# Fitting a minibinder to Immunity protein 22

The site on Bacillus Immunity protein 22 poses a mixed chemical problem. Hydrophobic side chains lie among acidic ones, spread over strands and loops, so a binder has to cover greasy surface while accommodating charges that prefer water.

Target sequence: MNEKVTVWIGNFESNDELENYTNIKYTEDGDSIPSIFERNFDLGYYDRDLVEKKWTGQTSVNNIQDLLQSFSFSDQFSEQFDNINLKKEFNTVILVYNFEYDARKTRITYKNNELECIGVAQYTVIVDDRW

Starting binder, two helices joined by a loop: MIEILESIGRIVEADYRLRKRFVENAEERGLGPASPAAVARLEAVKKLFEALKKAYREEKAKAQ

Computed backbone of the complex, before any changes:
């Protein structure tokens, strides 16, 4: 099965800031409140269980392959970003799997944090051919 | 019926394998443990996947 993954990179002051940015909260009535991430990028439907994110700690990197190396299926899609030369260091990645963002907004600054959508890549989940 | 089971089966299998990858590798990749919701979703999809495989095999046996 061929699928899409959308990639964001950025800089956050702490892991707590990243968690607050992506956290989904609920009202007293039980309705979900969209995350700041969802609102900032005006995301439509996506599967909230198919998100991977990482804050690299106090050490940031300036190489996209190093930023992406630890994520699910990244060995398939990280090379699709080989032509991106990072102009500074980054410490944050957010990936939304099975989701193709239409790039309505590419870069957002929120307080002292920043996040940028760098594109959509493809990956494949191998299924049993006996179907 | 067989074609419908094939189409749904491929979709559910892909979903199962994707979620399994996420849950099993979360700590290995430094992403922290999978949330209880993600684990519950994986278990639900696993049950559906196994049920679909059984139904498909039974329907294939009838067609032969």
């Amino acid at each position: 099965m061929n699928e899409k993954v959308t990639v964001w990179i950025g800089n956050f002051e702490s892991n707590d800031e990243l968690e607050n940015y992506t956290n989904i909260k609920y009202t007293e009535d039980g309705d979900s409140i969209p995350s700041i991430f969802e609102r900032n990028f005006d995301l439509g439907y996506y599967d909230r269980d198919l998100v991977e994110k990482k804050w690299t700690g106090q050490t940031s990197v300036n190489n996209i392959q190093d930023l992406l190396q630890s994520f699910s299926f990244s060995d398939q899609f990280s090379e699709q970003f080989d032509n991106i030369n990072l102009k500074k260091e980054f410490n944050t990645v957010i990936l939304v799997y099975n989701f193709e963002y239409d790039a309505r907004k590419t870069r957002i600054t929120y307080k002292n944090n920043e996040l940028e959508c760098i594109g959509v890549a493809q990956y494949t989940v191998i299924v049993d051919d006996r179907w | 019926m067989i074609e419908i089971l094939e189409s749904i089966g491929r979709i559910v299998e892909a979903d199962y394998r994707l979620r399994k990858r996420f849950v099993e590798n979360a700590e290995e990749r430094g992403l922290g443990p999978a949330s209880p919701a993600a684990v519950a979703r994986l278990e639900a999809v696993k049950k559906l996947f196994e049920a679909l495989k059984k139904a498909y095999r039974e329907e294939k046996a009838k067609a032969q």

All structures and binding outcomes here are computed, not measured.

## p.Arg10Val and p.Tyr56Met

Binder Arg10, in the first helix, and Tyr56, in the second, both rest against target Trp131. Does a candidate with valine and methionine here bind more tightly or more loosely than the start?

Neither: predicted binding is about the same. Both replacements still touch the tryptophan, which may be enough, and Val10 also reaches target Met1.

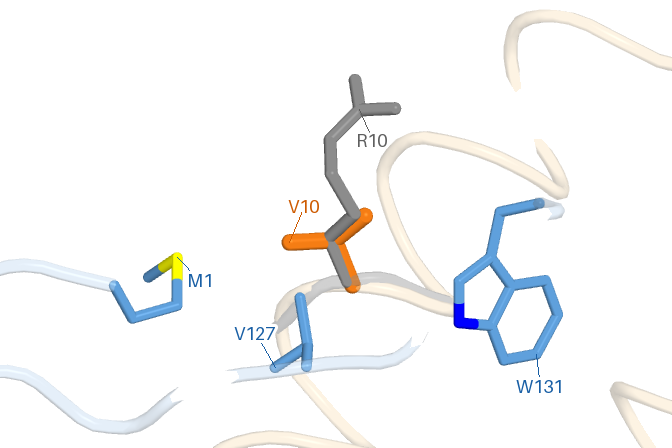
Substitution p.Arg10Val, with the old side chain gray, the new one orange, and target Met1, Val127 and Trp131 blue. Dashes in these pictures mark polar contacts in a single prediction; the text goes by what most predictions agree on, which may be fewer bonds.

## p.Phe49Met

Binder Phe49, in the second helix, also leans on target Trp131. Does methionine weaken the interaction?

No, modelled binding is essentially unaffected. Met49 only grazes the tryptophan, suggesting that this aromatic contact is dispensable.

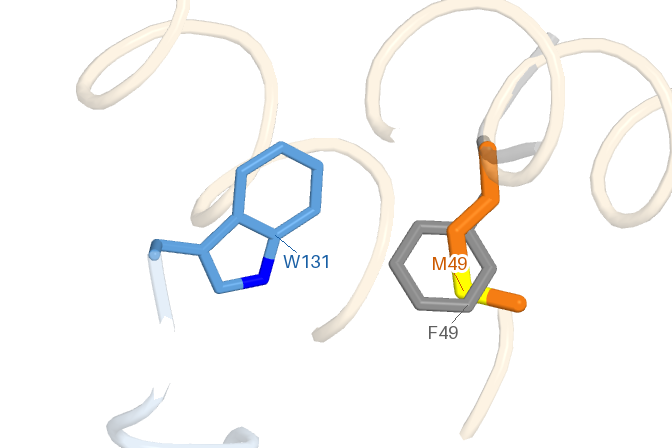
Substitution p.Phe49Met beside target Trp131.

## p.Ala14Ser

In the binder's first helix, Ala14 meets target Met1 and Val125. How does serine stack up?

Roughly level in predicted binding. Ser14 keeps only the methionine contact, so a little polarity seems tolerable.

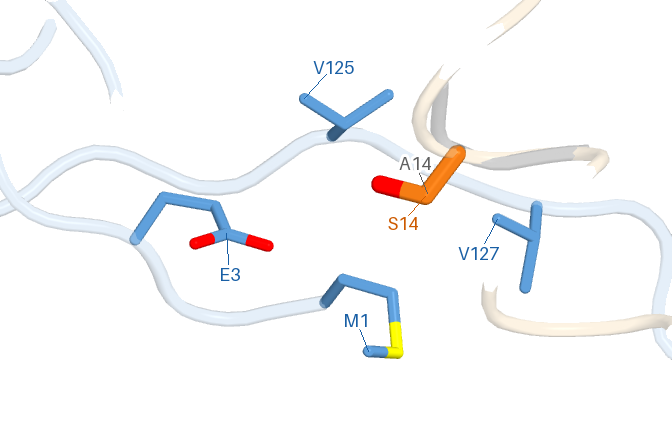
Substitution p.Ala14Ser among target Met1, Glu3, Val125 and Val127.

## p.Glu13Ala

The binder's first-helix Glu13 touches target Val127 and hydrogen-bonds to Trp131 and the Asp128 backbone, close to that aspartate's negative charge. Should we expect alanine to boost binding?

No, expect no change. Ala13 retains just the valine contact; relief from repulsion may offset the lost hydrogen bonds.

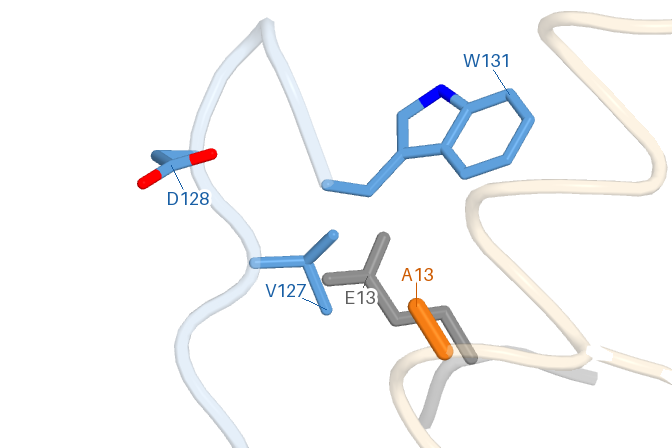
Substitution p.Glu13Ala near target Val127, Asp128 and Trp131.

## p.Ala14Trp

Binder Ala14 offers target Met1 and Val125 only a methyl group. Does tryptophan tighten or loosen the grip?

Neither, by prediction. Trp14 adds target Glu3, Asn98 and Val127 to its neighbours and hydrogen-bonds to the glutamate. The contacts don't explain why this brings no gain.

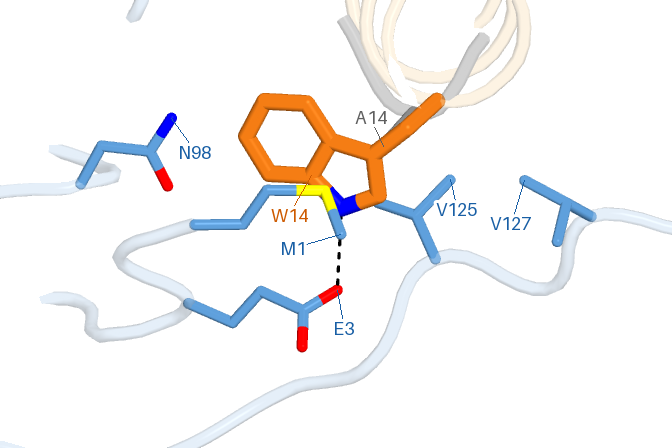
Substitution p.Ala14Trp among target Met1, Glu3, Asn98, Val125 and Val127.

## p.Glu13Asp and p.Arg29Gly

Binder Glu13 engages target Val127, Asp128 and Trp131, while binder Arg29, late in the first helix, lies against target Phe71. Does shortening both weaken the interaction?

No, the predicted interaction tightens, and this candidate replaces the start as the best design so far. Asp13 keeps the hydrogen bonds and now nestles against target Trp131, while Gly29 merely brushes target Lys54 and Ser70. Binder Arg10 and Asn25 gain hydrogen bonds to the target's Trp131 backbone and Glu52, respectively. Either substitution, or both, could be responsible.

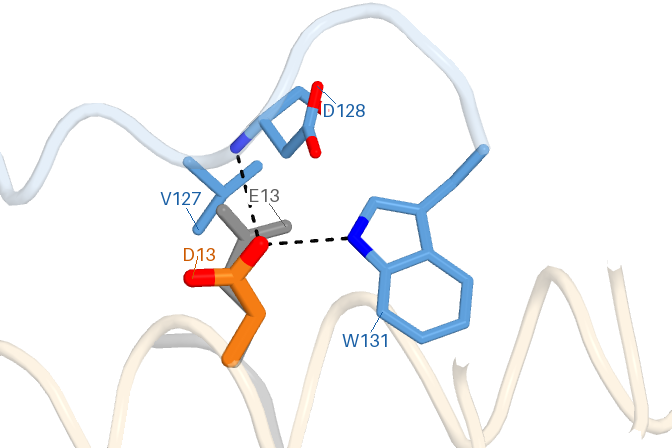
Substitution p.Glu13Asp near target Val127, Asp128 and Trp131.

## p.Phe22Tyr

The binder's first-helix Phe22 sits against target Leu50, Glu52, Ser72 and Tyr97. How does a tyrosine candidate compare with the best design so far?

Far behind it in predicted binding. Tyr22 hydrogen-bonds to the target's Val51 backbone but loses Ser72 and Tyr97. Accommodating the hydroxyl probably displaces the ring.

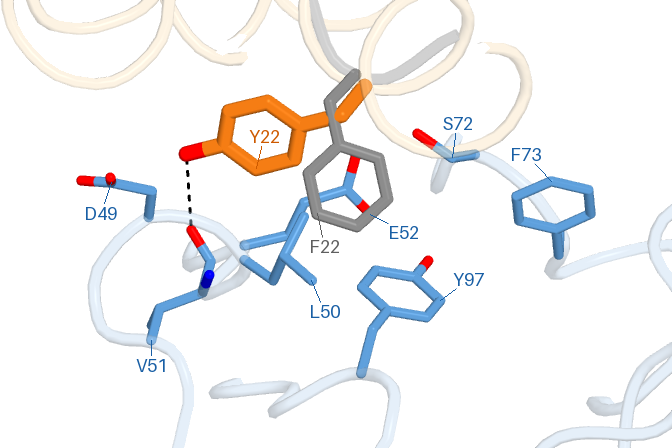
Substitution p.Phe22Tyr among target Leu50, Val51, Glu52, Ser72 and Tyr97.

## p.Arg19Asn

Binder Arg19, in the first helix, forms a salt bridge with target Asp47 and touches Leu50. Is asparagine likely to boost binding?

No, expect a decline. Short, neutral Asn19 hardly reaches the leucine, and the missing salt bridge is the likely cost.

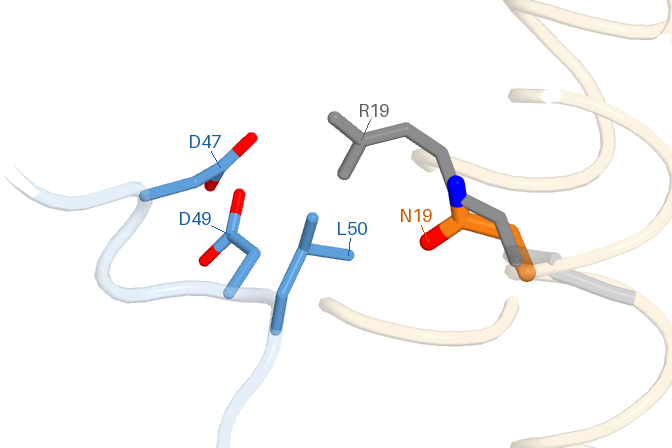
Substitution p.Arg19Asn near target Asp47, Asp49 and Leu50.

## p.Asp13Leu

Binder Asp13 hydrogen-bonds to target Trp131 and the Asp128 backbone. Does a leucine candidate hold more tightly or more loosely?

More loosely, the prediction says. Leu13 touches target Val127 and Trp131 without either bond, and binder Arg10 loses its hold on the tryptophan. Since alanine earlier shed those bonds harmlessly, leucine's bulk may contribute.

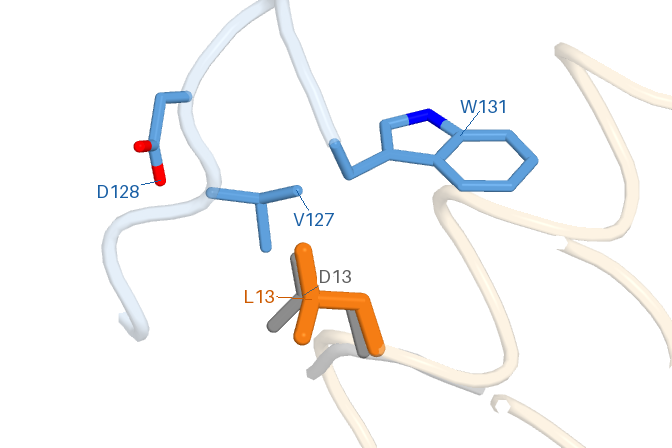
Substitution p.Asp13Leu near target Val127, Asp128 and Trp131.

## p.Arg10Ile and p.Tyr56Val

Binder Arg10 and Tyr56 flank target Trp131 and now hydrogen-bond to the target backbone at Trp131 and Arg130, respectively. Do isoleucine and valine weaken the interaction?

Yes, modelled binding weakens. Both touch the tryptophan, but neither side chain can hydrogen-bond. The start lacks those bonds, which may explain its tolerance of a similar pair.

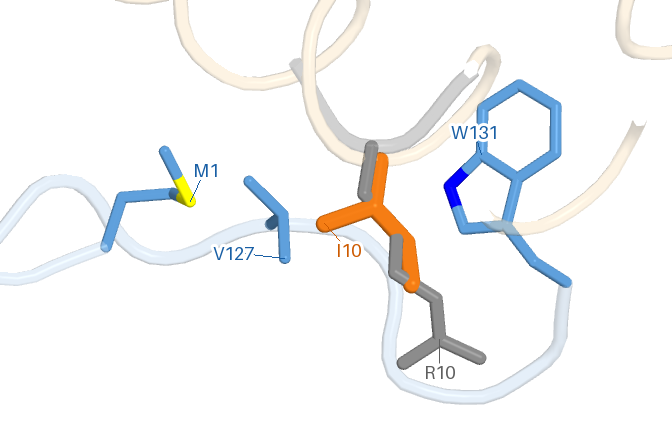
Substitution p.Arg10Ile near target Met1, Val127 and Trp131.

## p.Gly9Tyr and p.Tyr56Leu

The binder's first-helix Gly9 scarcely meets target Trp131, while binder Tyr56 touches it and bonds to the target's Arg130 backbone. How do tyrosine and leucine stack up?

Behind the best design so far, by prediction. Both contact the tryptophan, Tyr9 with a hydrogen bond, but the backbone bond disappears and binder Arg10 loses the tryptophan. Either loss could matter.

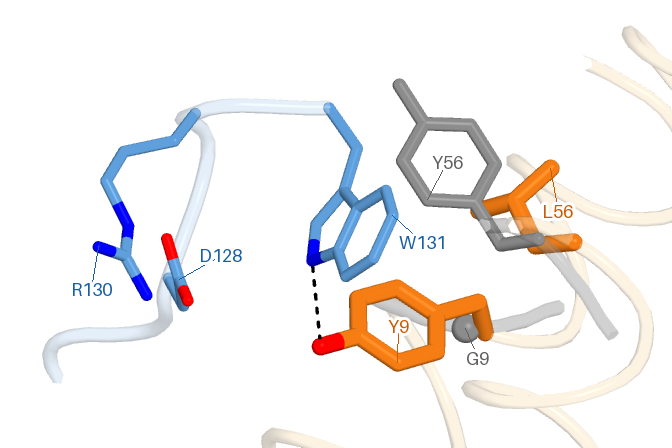
Substitutions p.Gly9Tyr and p.Tyr56Leu around target Asp128, Arg130 and Trp131.

## p.Leu18Lys and p.Leu52Val

The binder's first-helix Leu18 nestles among target Leu50, Phe73 and Tyr123; its second-helix Leu52 skims target Trp131. Should lysine and valine boost binding?

No, a decline is predicted. Lys18 forms a salt bridge with target Glu3 but leaves both aromatic rings, and Val52 makes no lasting contact. Lost hydrophobic packing is a plausible cause, though neither substitution is tested alone.

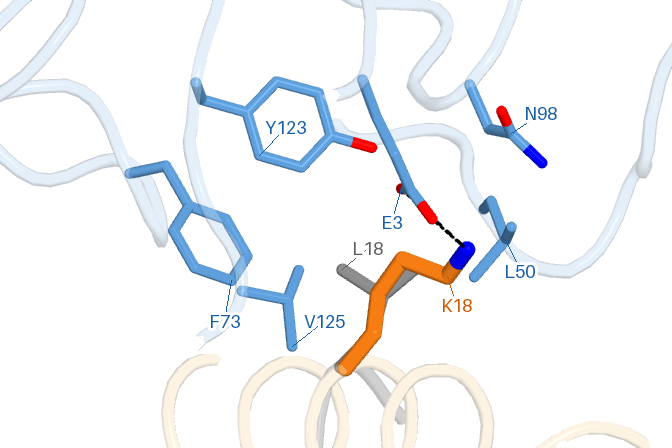
Substitution p.Leu18Lys among target Glu3, Leu50, Phe73 and Tyr123.

## p.Gly9Phe

Binder Gly9 has no side chain to offer target Trp131. Does phenylalanine make binding tighter or looser?

Looser, as modelled. Phe9 reaches the tryptophan, but binder Asp13 stops packing there and Arg10 loses its backbone bond. A ring here seems to crowd useful neighbours.

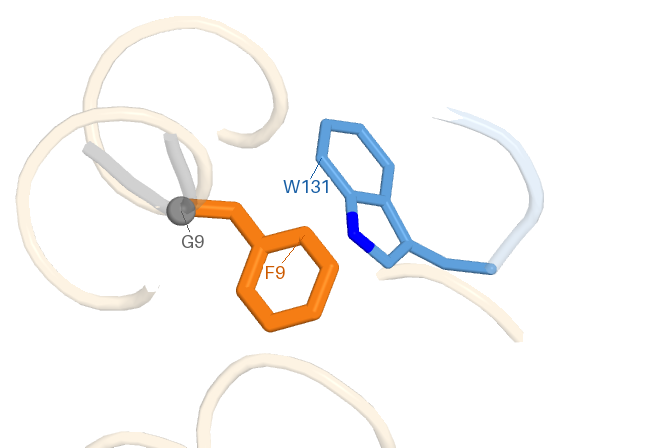
Substitution p.Gly9Phe beside target Trp131.

## p.Gly29His

Binder Gly29 lightly brushes target Lys54 and Ser70. Does histidine weaken the interaction?

Yes, predicted binding drops. His29 settles against the serine, while distant links fall away, including binder Lys53's salt bridge with target Asp128. Bulk here may shift how the binder sits.

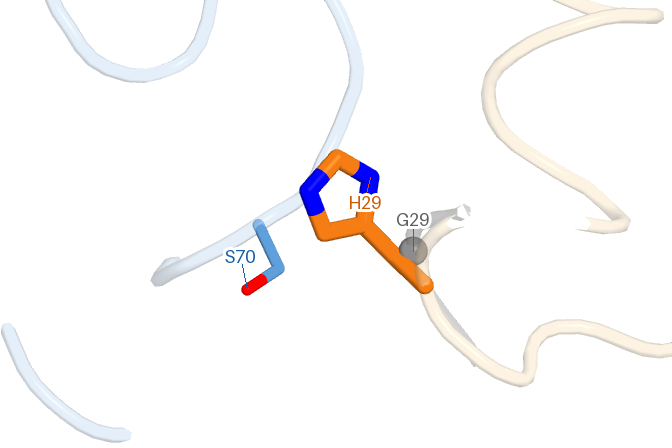
Substitution p.Gly29His beside target Ser70.

## p.Ala37Ser

Binder Ala37, early in the second helix, has no consistent target contact. How does serine compare?

It comes out ahead in predicted binding and is carried forward. Ser37 hydrogen-bonds to target Asp49, probably the source of the gain, as a hydroxyl suits a carboxylate.

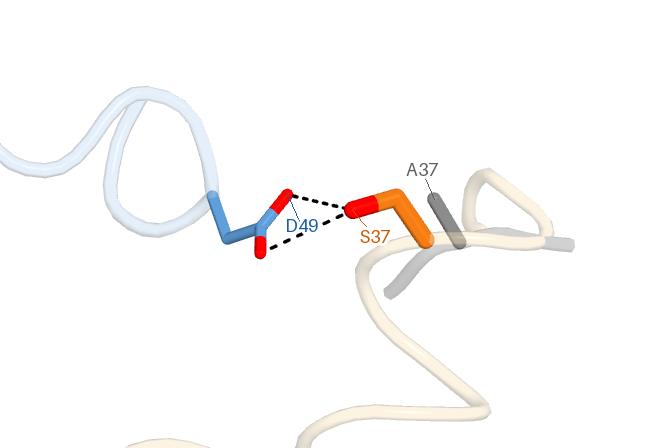
Substitution p.Ala37Ser beside target Asp49.

## p.Phe22Leu

Binder Phe22 still touches target Leu50, Glu52, Ser72 and Tyr97. Should we expect leucine to boost binding?

Yes, a boost is predicted, and the substitution stays. Leu22 keeps all but the serine, and binder Leu18 now reaches target Tyr97. Target Asp49 trades a salt bridge with binder Arg41 for contact with binder Ala38. A smaller hydrophobe may let the helices seat better.

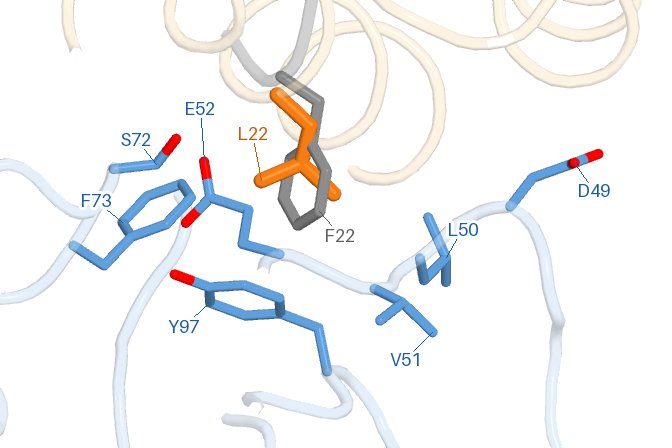
Substitution p.Phe22Leu among target Leu50, Glu52, Ser72 and Tyr97.

## What this target wants

The best design overall combines p.Glu13Asp, p.Phe22Leu, p.Arg29Gly and p.Ala37Ser, and its predicted binding is far better than the start's.

Final sequence: MIEILESIGRIVDADYRLRKRLVENAEEGGLGPASPSAVARLEAVKKLFEALKKAYREEKAKAQ

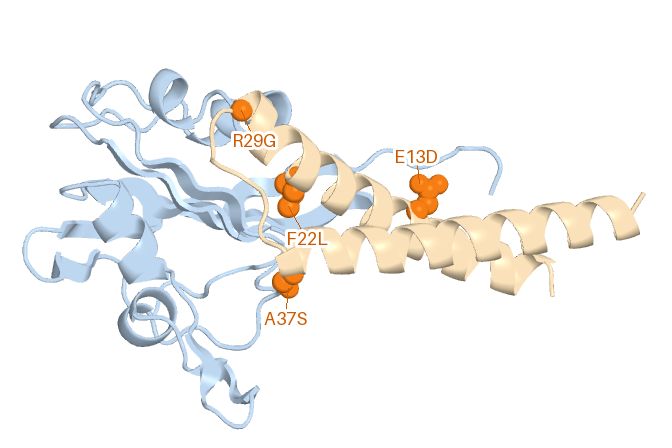
The final complex, with the target pale blue, the binder pale orange and side chains that differ from the start as orange spheres.

The predictions favor leucines at binder positions 18 and 22, covering the patch around target Leu50 and Tyr97. Beside it, they favor polar partners for the acids: binder Arg19 for target Asp47, and binder Ser37 for target Asp49. Around target Trp131, they favor side chains that both pack and hydrogen-bond, as binder Arg10, Asp13 and Tyr56 do.

Binder positions 14 and 49 appear forgiving, while glycine is preferred at 9 and 29. The predictions argue against rings at those glycines, leucine at 13, probably lysine at 18, and above all tyrosine at 22.